# Tuning a nanobody against staphostatin B

The starting design is a nanobody that lies across strands and a loop of staphostatin B, a protease inhibitor from Staphylococcus aureus. All structures here are modelled, so read every effect on binding as a prediction, not a measurement.

Target sequence: MYQLQFINLVYDTTKLTHLEQTNINLFIGNWSNHQLQKSICIRHGDDTSHNQYHILFIDTAHQRIKFSSIDNEEIIYILDYDDTQHILMQTSSKQGIGTSRPIVYERLV

Starting nanobody: EVQLLESGGGLVQPGGSLRLSCAASGFTFSDSDMYWVRQAPGKGPEWVSTIMWKNGRTYYADSVKGRFTISRDNSKNTLYLQMNSLRAEDTAVYYCAKDDFSSPSGPFGYRGQGTLVTVSS

Here is the predicted structure of the unmutated complex.
């Protein structure tokens, strides 16, 4: 049975460039890692969404975003875009040195 | 029993090169994604590189991209890390690691004893 994580990304669109918004859109979708039996569902969210994650940083040069859950801001999530079929997710701590191994997720249809 | 044995570390000057090896046994190596992780003194573990078993895709941390190359030889059950243009900040104990369903919560389920790389002038 797959462990499913919902990620509703909350951000202020009036403060972002078009390229930054496009960068966020790379990650929107349903993704899975079959070996680890993990899935993530990444969506645009707002202040009424469950499972809210606030975008902390958008790195358009590396096609990367960093974000944290409103429920635990000590964990920093890092998404890297590889291609239309693959993204990578790592975690780091707000205070820590070191970064987890990435989980490579494949896009679900 | 899963066993991973790293080798090839040593003392090297900045700008130098080293090739690390990881001998694997006790599992089907060709069906496993493999990783290199490093840990500098007094710091937490840092992911370095990944190679996927199915399609051979490779991924690198920003700090090593363009300088390090991960590879594997399934006929020898061996994982490699070619490290070029080494810098002082690359000084660490390097571990190879295997992704394992039985230990998904840790950074690495299985790793060896490590091999020390020291980059110093």
């Amino acid at each position: 049975m797959y462990q499913l994580q919902f990620i509703n990304l909350v951000y202020d669109t009036t403060k972002l460039t078009h390229l930054e918004q496009t960068n966020i859109n790379l990650f929107i979708g349903n993704w899975s890692n079959h070996q680890l039996q993990k899935s993530i569902c990444i969506r645009h969210g707002d202040d009424t969404s469950h499972n809210q994650y606030h975008i902390l940083f958008i790195d358009t040069a590396h096609q990367r975003i960093k974000f944290s859950s409103i429920d635990n801001e000590e964990i920093i999530y890092i998404l890297d875009y590889d291609d239309t079929q693959h993204i990578l997710m790592q975690t780091s701590s707000k205070q820590g040195i070191g970064t987890s191994r990435p989980i490579v997720y494949e896009r679900l249809v | 029993e899963v066993q991973l044995l790293e080798s090839g570390g040593g003392l090297v000057q900045p700008g130098g090169s080293l090739r690390l090896s990881c001998a694997a046994s006790g599992f089907t190596f060709s069906d496993s994604d493999m990783y290199w992780v490093r840990q500098a003194p007094g710091k937490g573990p840092e992911w370095v590189s990944t190679i996927m078993w199915k399609n051979g895709r490779t991924y690198y941390a920003d700090s090593v991209k363009g300088r390090f190359t991960i590879s594997r030889d399934n006929s020898k059950n061996t994982l490699y890390l070619q490290m070029n243009s080494l810098r002082a900040e690359d000084t660490a104990v390097y571990y190879c690691a295997k992704d394992d369903f039985s230990s998904p919560s840790g950074p690495f389920g299985y790793r060896g004893q490590g091999t020390l790389v020291t980059v110093s002038s």

Numbering runs sequentially along each chain, without an antibody scheme. In CDR2, the second binding loop, R57 forms salt bridges with target D82 and D83, while M52 and Y59 cover target V104. Framework W47 lies against target Q90 and S100 to P102, and framework D62 pairs with target R64. Y35 of CDR1 and D99 of CDR3 meet target R101.

Each mutant is compared with the template, the best design so far.

## T to N at position 50

What does an amide do at this CDR2 site? It is predicted to weaken binding. T50 only grazes target P102, and the mutant has no reliable pose to explain the loss.

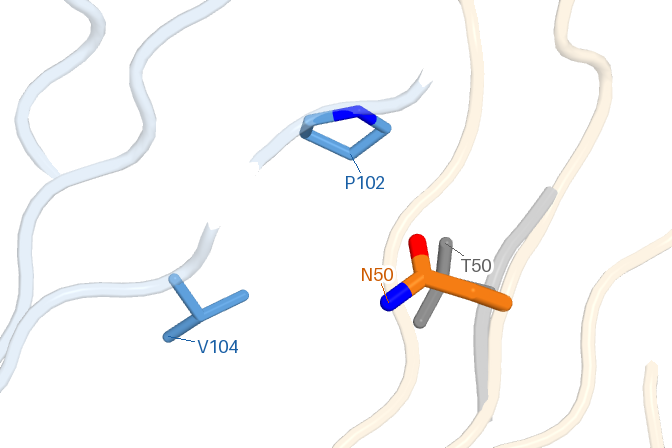
T to N at position 50 near target P102 and V104, with the old side chain gray, the new one orange and target residues blue. These views use one predicted model apiece and draw its polar contacts as dashes; the text follows the consensus of the predictions, so the two can differ.

## R to H at position 57, S to Y at 103, G to Y at 106

How does a CDR2 histidine fare alongside two CDR3 tyrosines? The set is predicted to be neutral, and the template stays. R57 pairs with target D82 and D83, S103 has no steady partner, and G106 skims target R101. Replacing the arginine looks costly, but the mutant's placement is too uncertain to show why no loss appears.

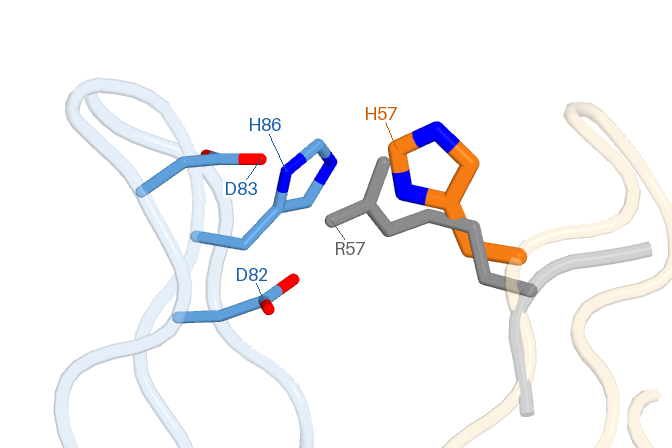
R to H at position 57, with target D82, D83 and H86.

## M to K at position 52, N to G at 55, F to P at 101

What if two CDR2 mutations accompany a CDR3 proline? Together they are expected to hurt. In the template, M52 rests on target V104, N55 brushes target H86 and F101 leans on target Q35. A charge beside valine may be unfavorable, but no dependable pose emerges and no single mutation can be blamed.

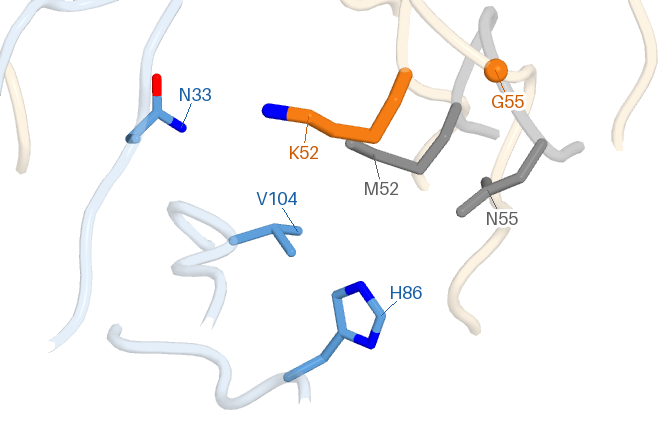
M to K at position 52 and N to G at 55, with target N33, H86 and V104.

## F to P at position 101

And the proline alone? It is predicted to strengthen binding and enters the template. Contact with target Q35 actually dwindles, so the benefit may come from proline restricting the shape of CDR3. A losing combination can hide a useful mutation.

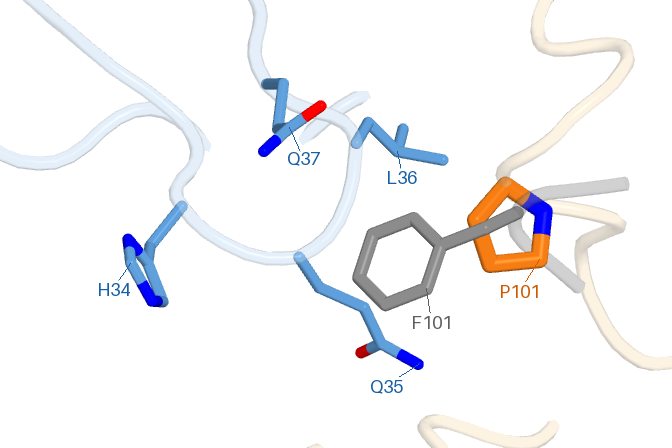
F to P at position 101, with target H34 through Q37.

## P to I at position 104

Does swapping a CDR3 proline for isoleucine matter? Predicted binding hardly moves, so proline stays. Neither residue holds a steady contact. Binder D31 gains a backbone hydrogen bond to target Q35 and binder P101 meets target L36, without net benefit.

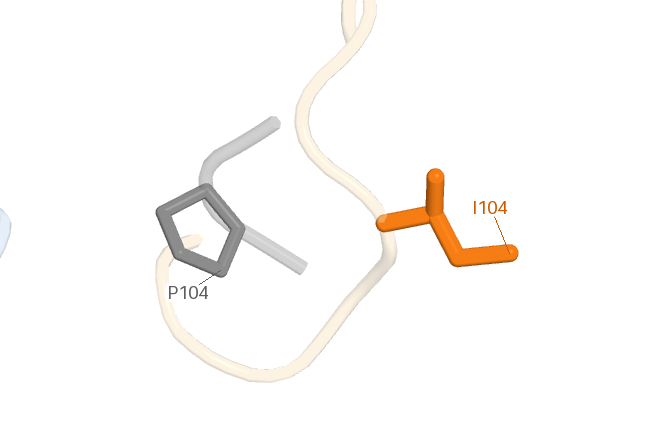
P to I at position 104, with the old binder laid onto the new pose.

## M to L at position 52

How does leucine compare with methionine in CDR2? It brings a slight predicted gain and is kept. Both touch target V104, and the less flexible leucine may suit that nonpolar spot better. Binder P107 also gains a backbone hydrogen bond to target R101.

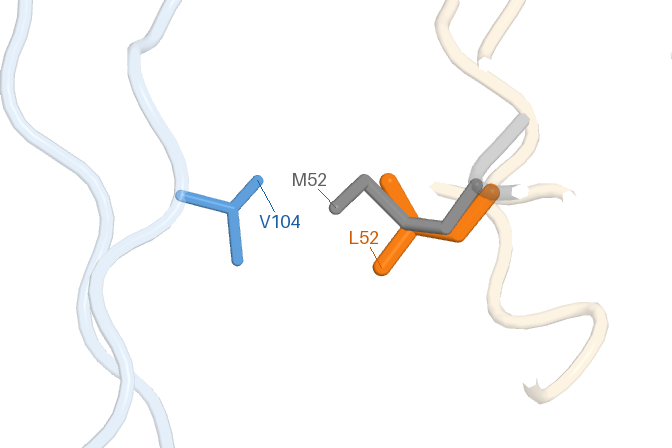
M to L at position 52, with target V104.

## Y to H at position 59

What comes of a smaller ring in CDR2? This mutant is less likely to bind, by the model. Y59 hydrogen-bonds to target D82 while covering target L88 and V104. Histidine probably cannot do both jobs, though its pose is unresolved.

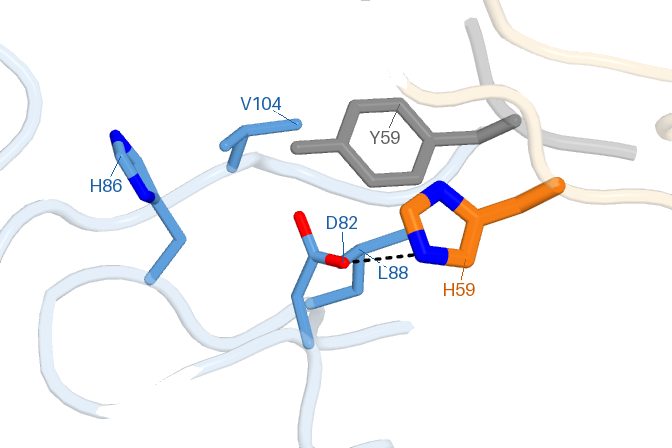
Y to H at position 59, with target D82, H86, L88 and V104.

## Y to R at position 59, D to W at 99, G to Y at 106

What about arginine in CDR2 with two aromatics in CDR3? The predicted loss is large. The mutations replace Y59's ring, D99's acid, which pairs with target R101, and G106, whose backbone bonds to that same arginine. Any could matter, and no trustworthy pose is available.

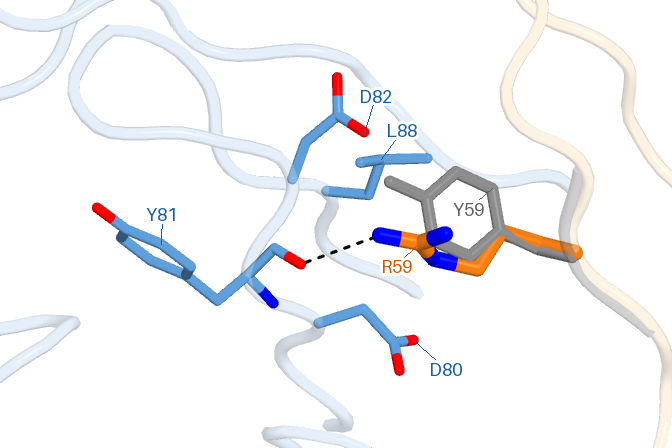
Y to R at position 59 near target D80, Y81, D82 and L88, with the old binder overlaid.

## N to L at position 55

Does a nonpolar side chain here in CDR2 change things? It is predicted to be neutral and is not kept. Light contact with target H86 disappears, while binder D31 and K43 pick up target Q35 and I97, respectively. Position 55 seems peripheral.

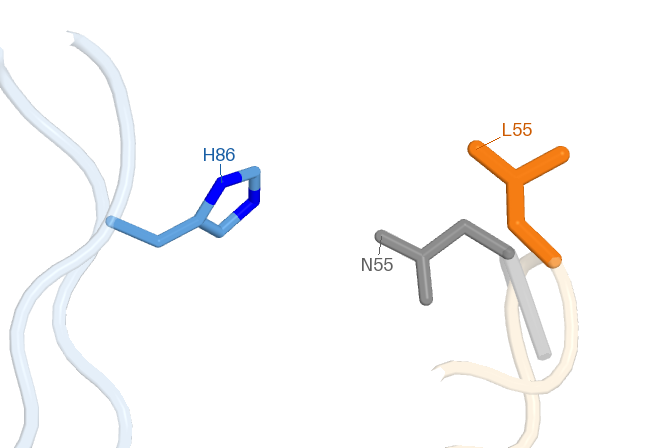
N to L at position 55, with target H86.

## P to I at position 104, with L52 present

How does this CDR3 mutation fare on the updated template? Again, predicted binding is about level, and proline stays. I104 now settles against target K38, and hydrogen bonds form elsewhere to target I97 and Q35. Perhaps offsetting these, binder D99 leaves target L36 and binder P107 loses its bond to target R101.

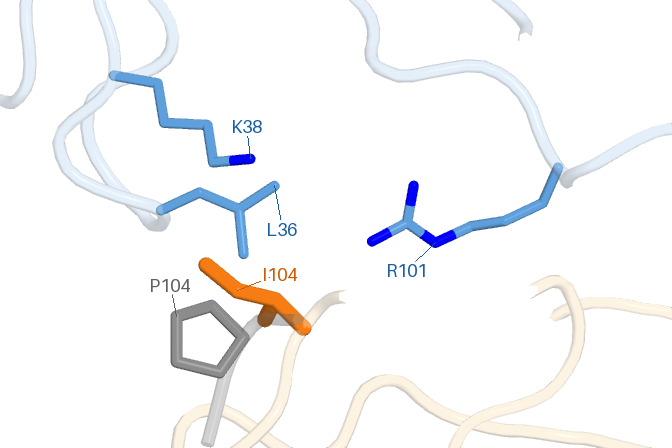
P to I at position 104, with target L36, K38 and R101.

## D to K at position 31, D to E at 99, P to G at 107

What follows a CDR1 charge reversal plus two CDR3 mutations? They are expected to help slightly, and all carry forward. Position 31 has no stable contact either way. E99 keeps target L36 and the salt bridge to target R101, and G107 keeps the backbone bond to that arginine. These unchanged contacts do not explain the gain.

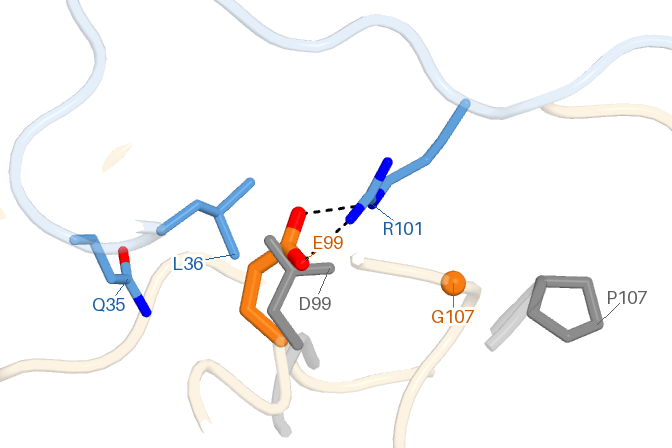
D to E at position 99 and P to G at 107, with target Q35, L36 and R101.

## L to H at position 52, N to T at 55, G to Y at 106

How do two polar CDR2 replacements combine with a CDR3 tyrosine? They are predicted to weaken binding greatly. H52 still meets target V104, and T55 grazes target H86. Y106 lies against target T91 and S100 but lacks glycine's backbone bond to target R101. That loss, or polarity beside the valine, may be responsible.

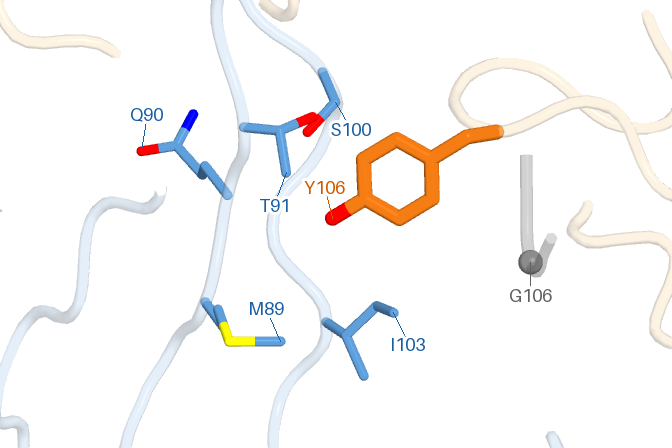
G to Y at position 106 near target Q90, T91, S100 and I103, with the old binder overlaid.

## S to I at position 105

What happens when a CDR3 serine becomes larger and nonpolar? The mutation is predicted to be beneficial and joins the template. Serine scarcely reaches target K38, whereas isoleucine nestles against target K38 and I103 and makes a backbone hydrogen bond to target R101. Binder P104 also bonds to that arginine, and binder F108 meets target S100. The added packing plausibly seats the whole loop.

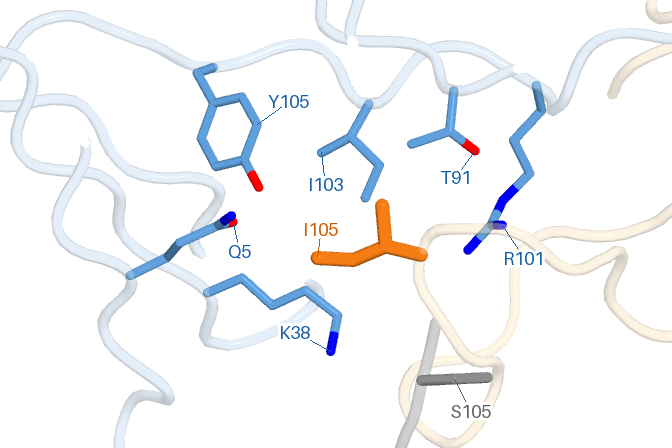
S to I at position 105 near target K38, R101 and I103, with the old binder overlaid.

## E to A at position 99

What does trimming this CDR3 acid do? The result is a predicted loss. Alanine gives up target L36 and the salt bridge to target R101. Binder P104 and I105 lose their backbone bonds to that arginine, though G106 gains one. The acid may hold the arginine in place for the loop.

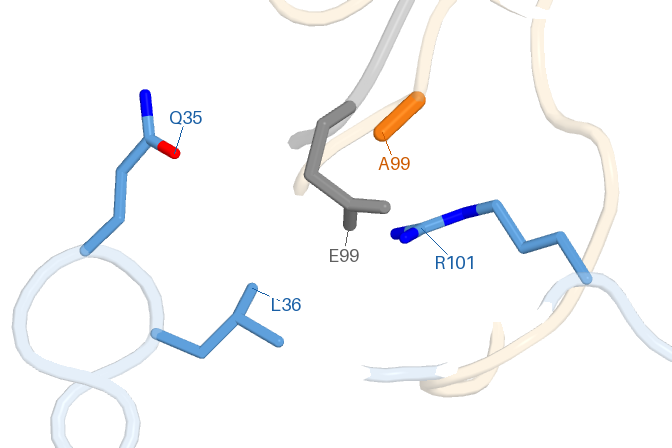
E to A at position 99, with target Q35, L36 and R101.

## G to P at position 107

Suppose the original proline returns to CDR3? That is expected to hurt. Position 107 trades its backbone bond to target R101 for contact with target S100. Although binder G106 now bonds to the arginine, packing on target L36 and I103 is lost, as is a bond from binder W47 to target T99. Proline bonds to the arginine in an earlier template, so glycine's advantage may depend on its neighbors.

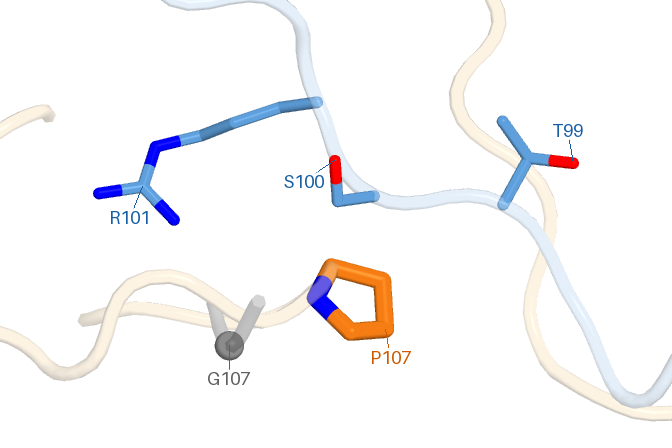
G to P at position 107 near target T99, S100 and R101, with the old binder overlaid.

## S to G at position 103

What is the effect of removing this small CDR3 side chain? By the model, the mutant is less likely to bind. Serine only brushes target R101, and glycine has no lasting contact. Binder Y35 and G106 gain bonds to that arginine, but P104 loses its own, and binder L52 leaves target V104. Added loop flexibility may shift the fit.

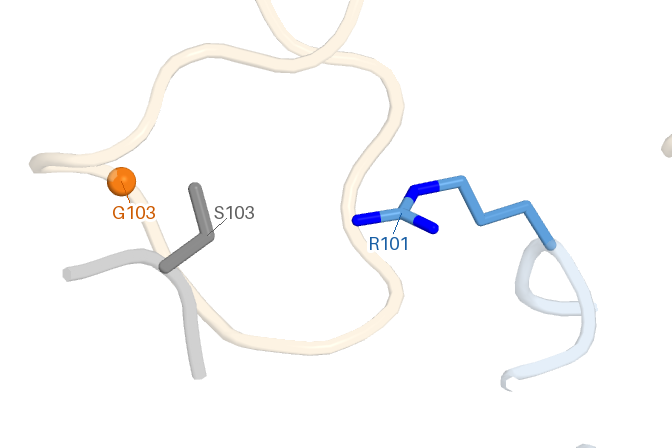
S to G at position 103, with target R101.

## E to D at position 99

How does the same charge do on a shorter CDR3 side chain? It is predicted to be deleterious. The salt bridge to target R101 survives, and binder Y35 gains a hydrogen bond there. Yet the acid no longer lies against the arginine, and binder P104, I105 and G107 lose their backbone bonds to it. In this template, reach seems to matter alongside charge.

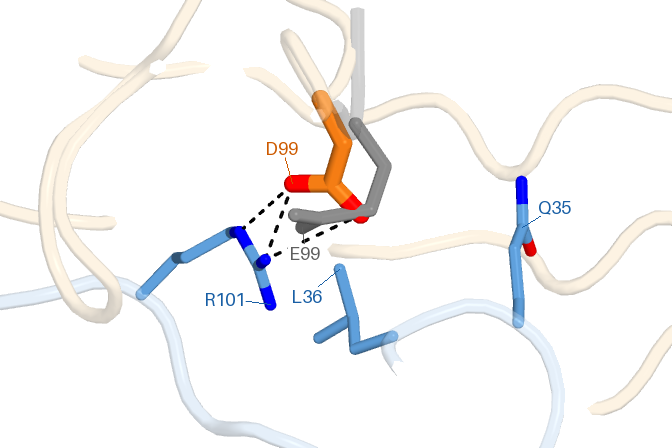
E to D at position 99, with target Q35, L36 and R101.

## What this target wants from a binder

The best design is the mutant that introduces S to I at position 105. It also carries K31, L52, E99, P101 and G107. By the model, it is far more likely to bind than the start, with moderate confidence in its interface.

Final nanobody: EVQLLESGGGLVQPGGSLRLSCAASGFTFSKSDMYWVRQAPGKGPEWVSTILWKNGRTYYADSVKGRFTISRDNSKNTLYLQMNSLRAEDTAVYYCAKEDPSSPIGGFGYRGQGTLVTVSS

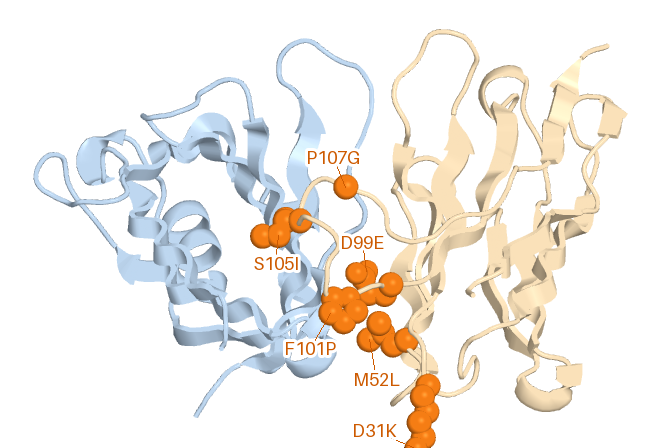
The final complex, with the target pale blue, the binder pale orange and side chains that differ from the start as orange spheres.

The predictions favor a CDR3 organized around target R101: glutamate at 99 for the salt bridge, with backbone hydrogen bonds from 104, 105 and 107. In this loop they prefer proline at 101, serine at 103 and glycine at 107, probably for shape.

They also favor nonpolar side chains at binder 105, against target K38 and I103, and at binder 52, against target V104. Tyrosine at 59 serves both target D82 and the nonpolar patch beside it. Binder Y35, W47, R57 and D62 contact the target in both the starting and final designs, though none is tested alone.

The predictions argue against shortening or removing the acid at 99, histidine at 59 and asparagine at 50. Polar residues at 52 and tyrosine at 106 deserve caution, but they appear only in combinations, and one containing that tyrosine is predicted to be neutral.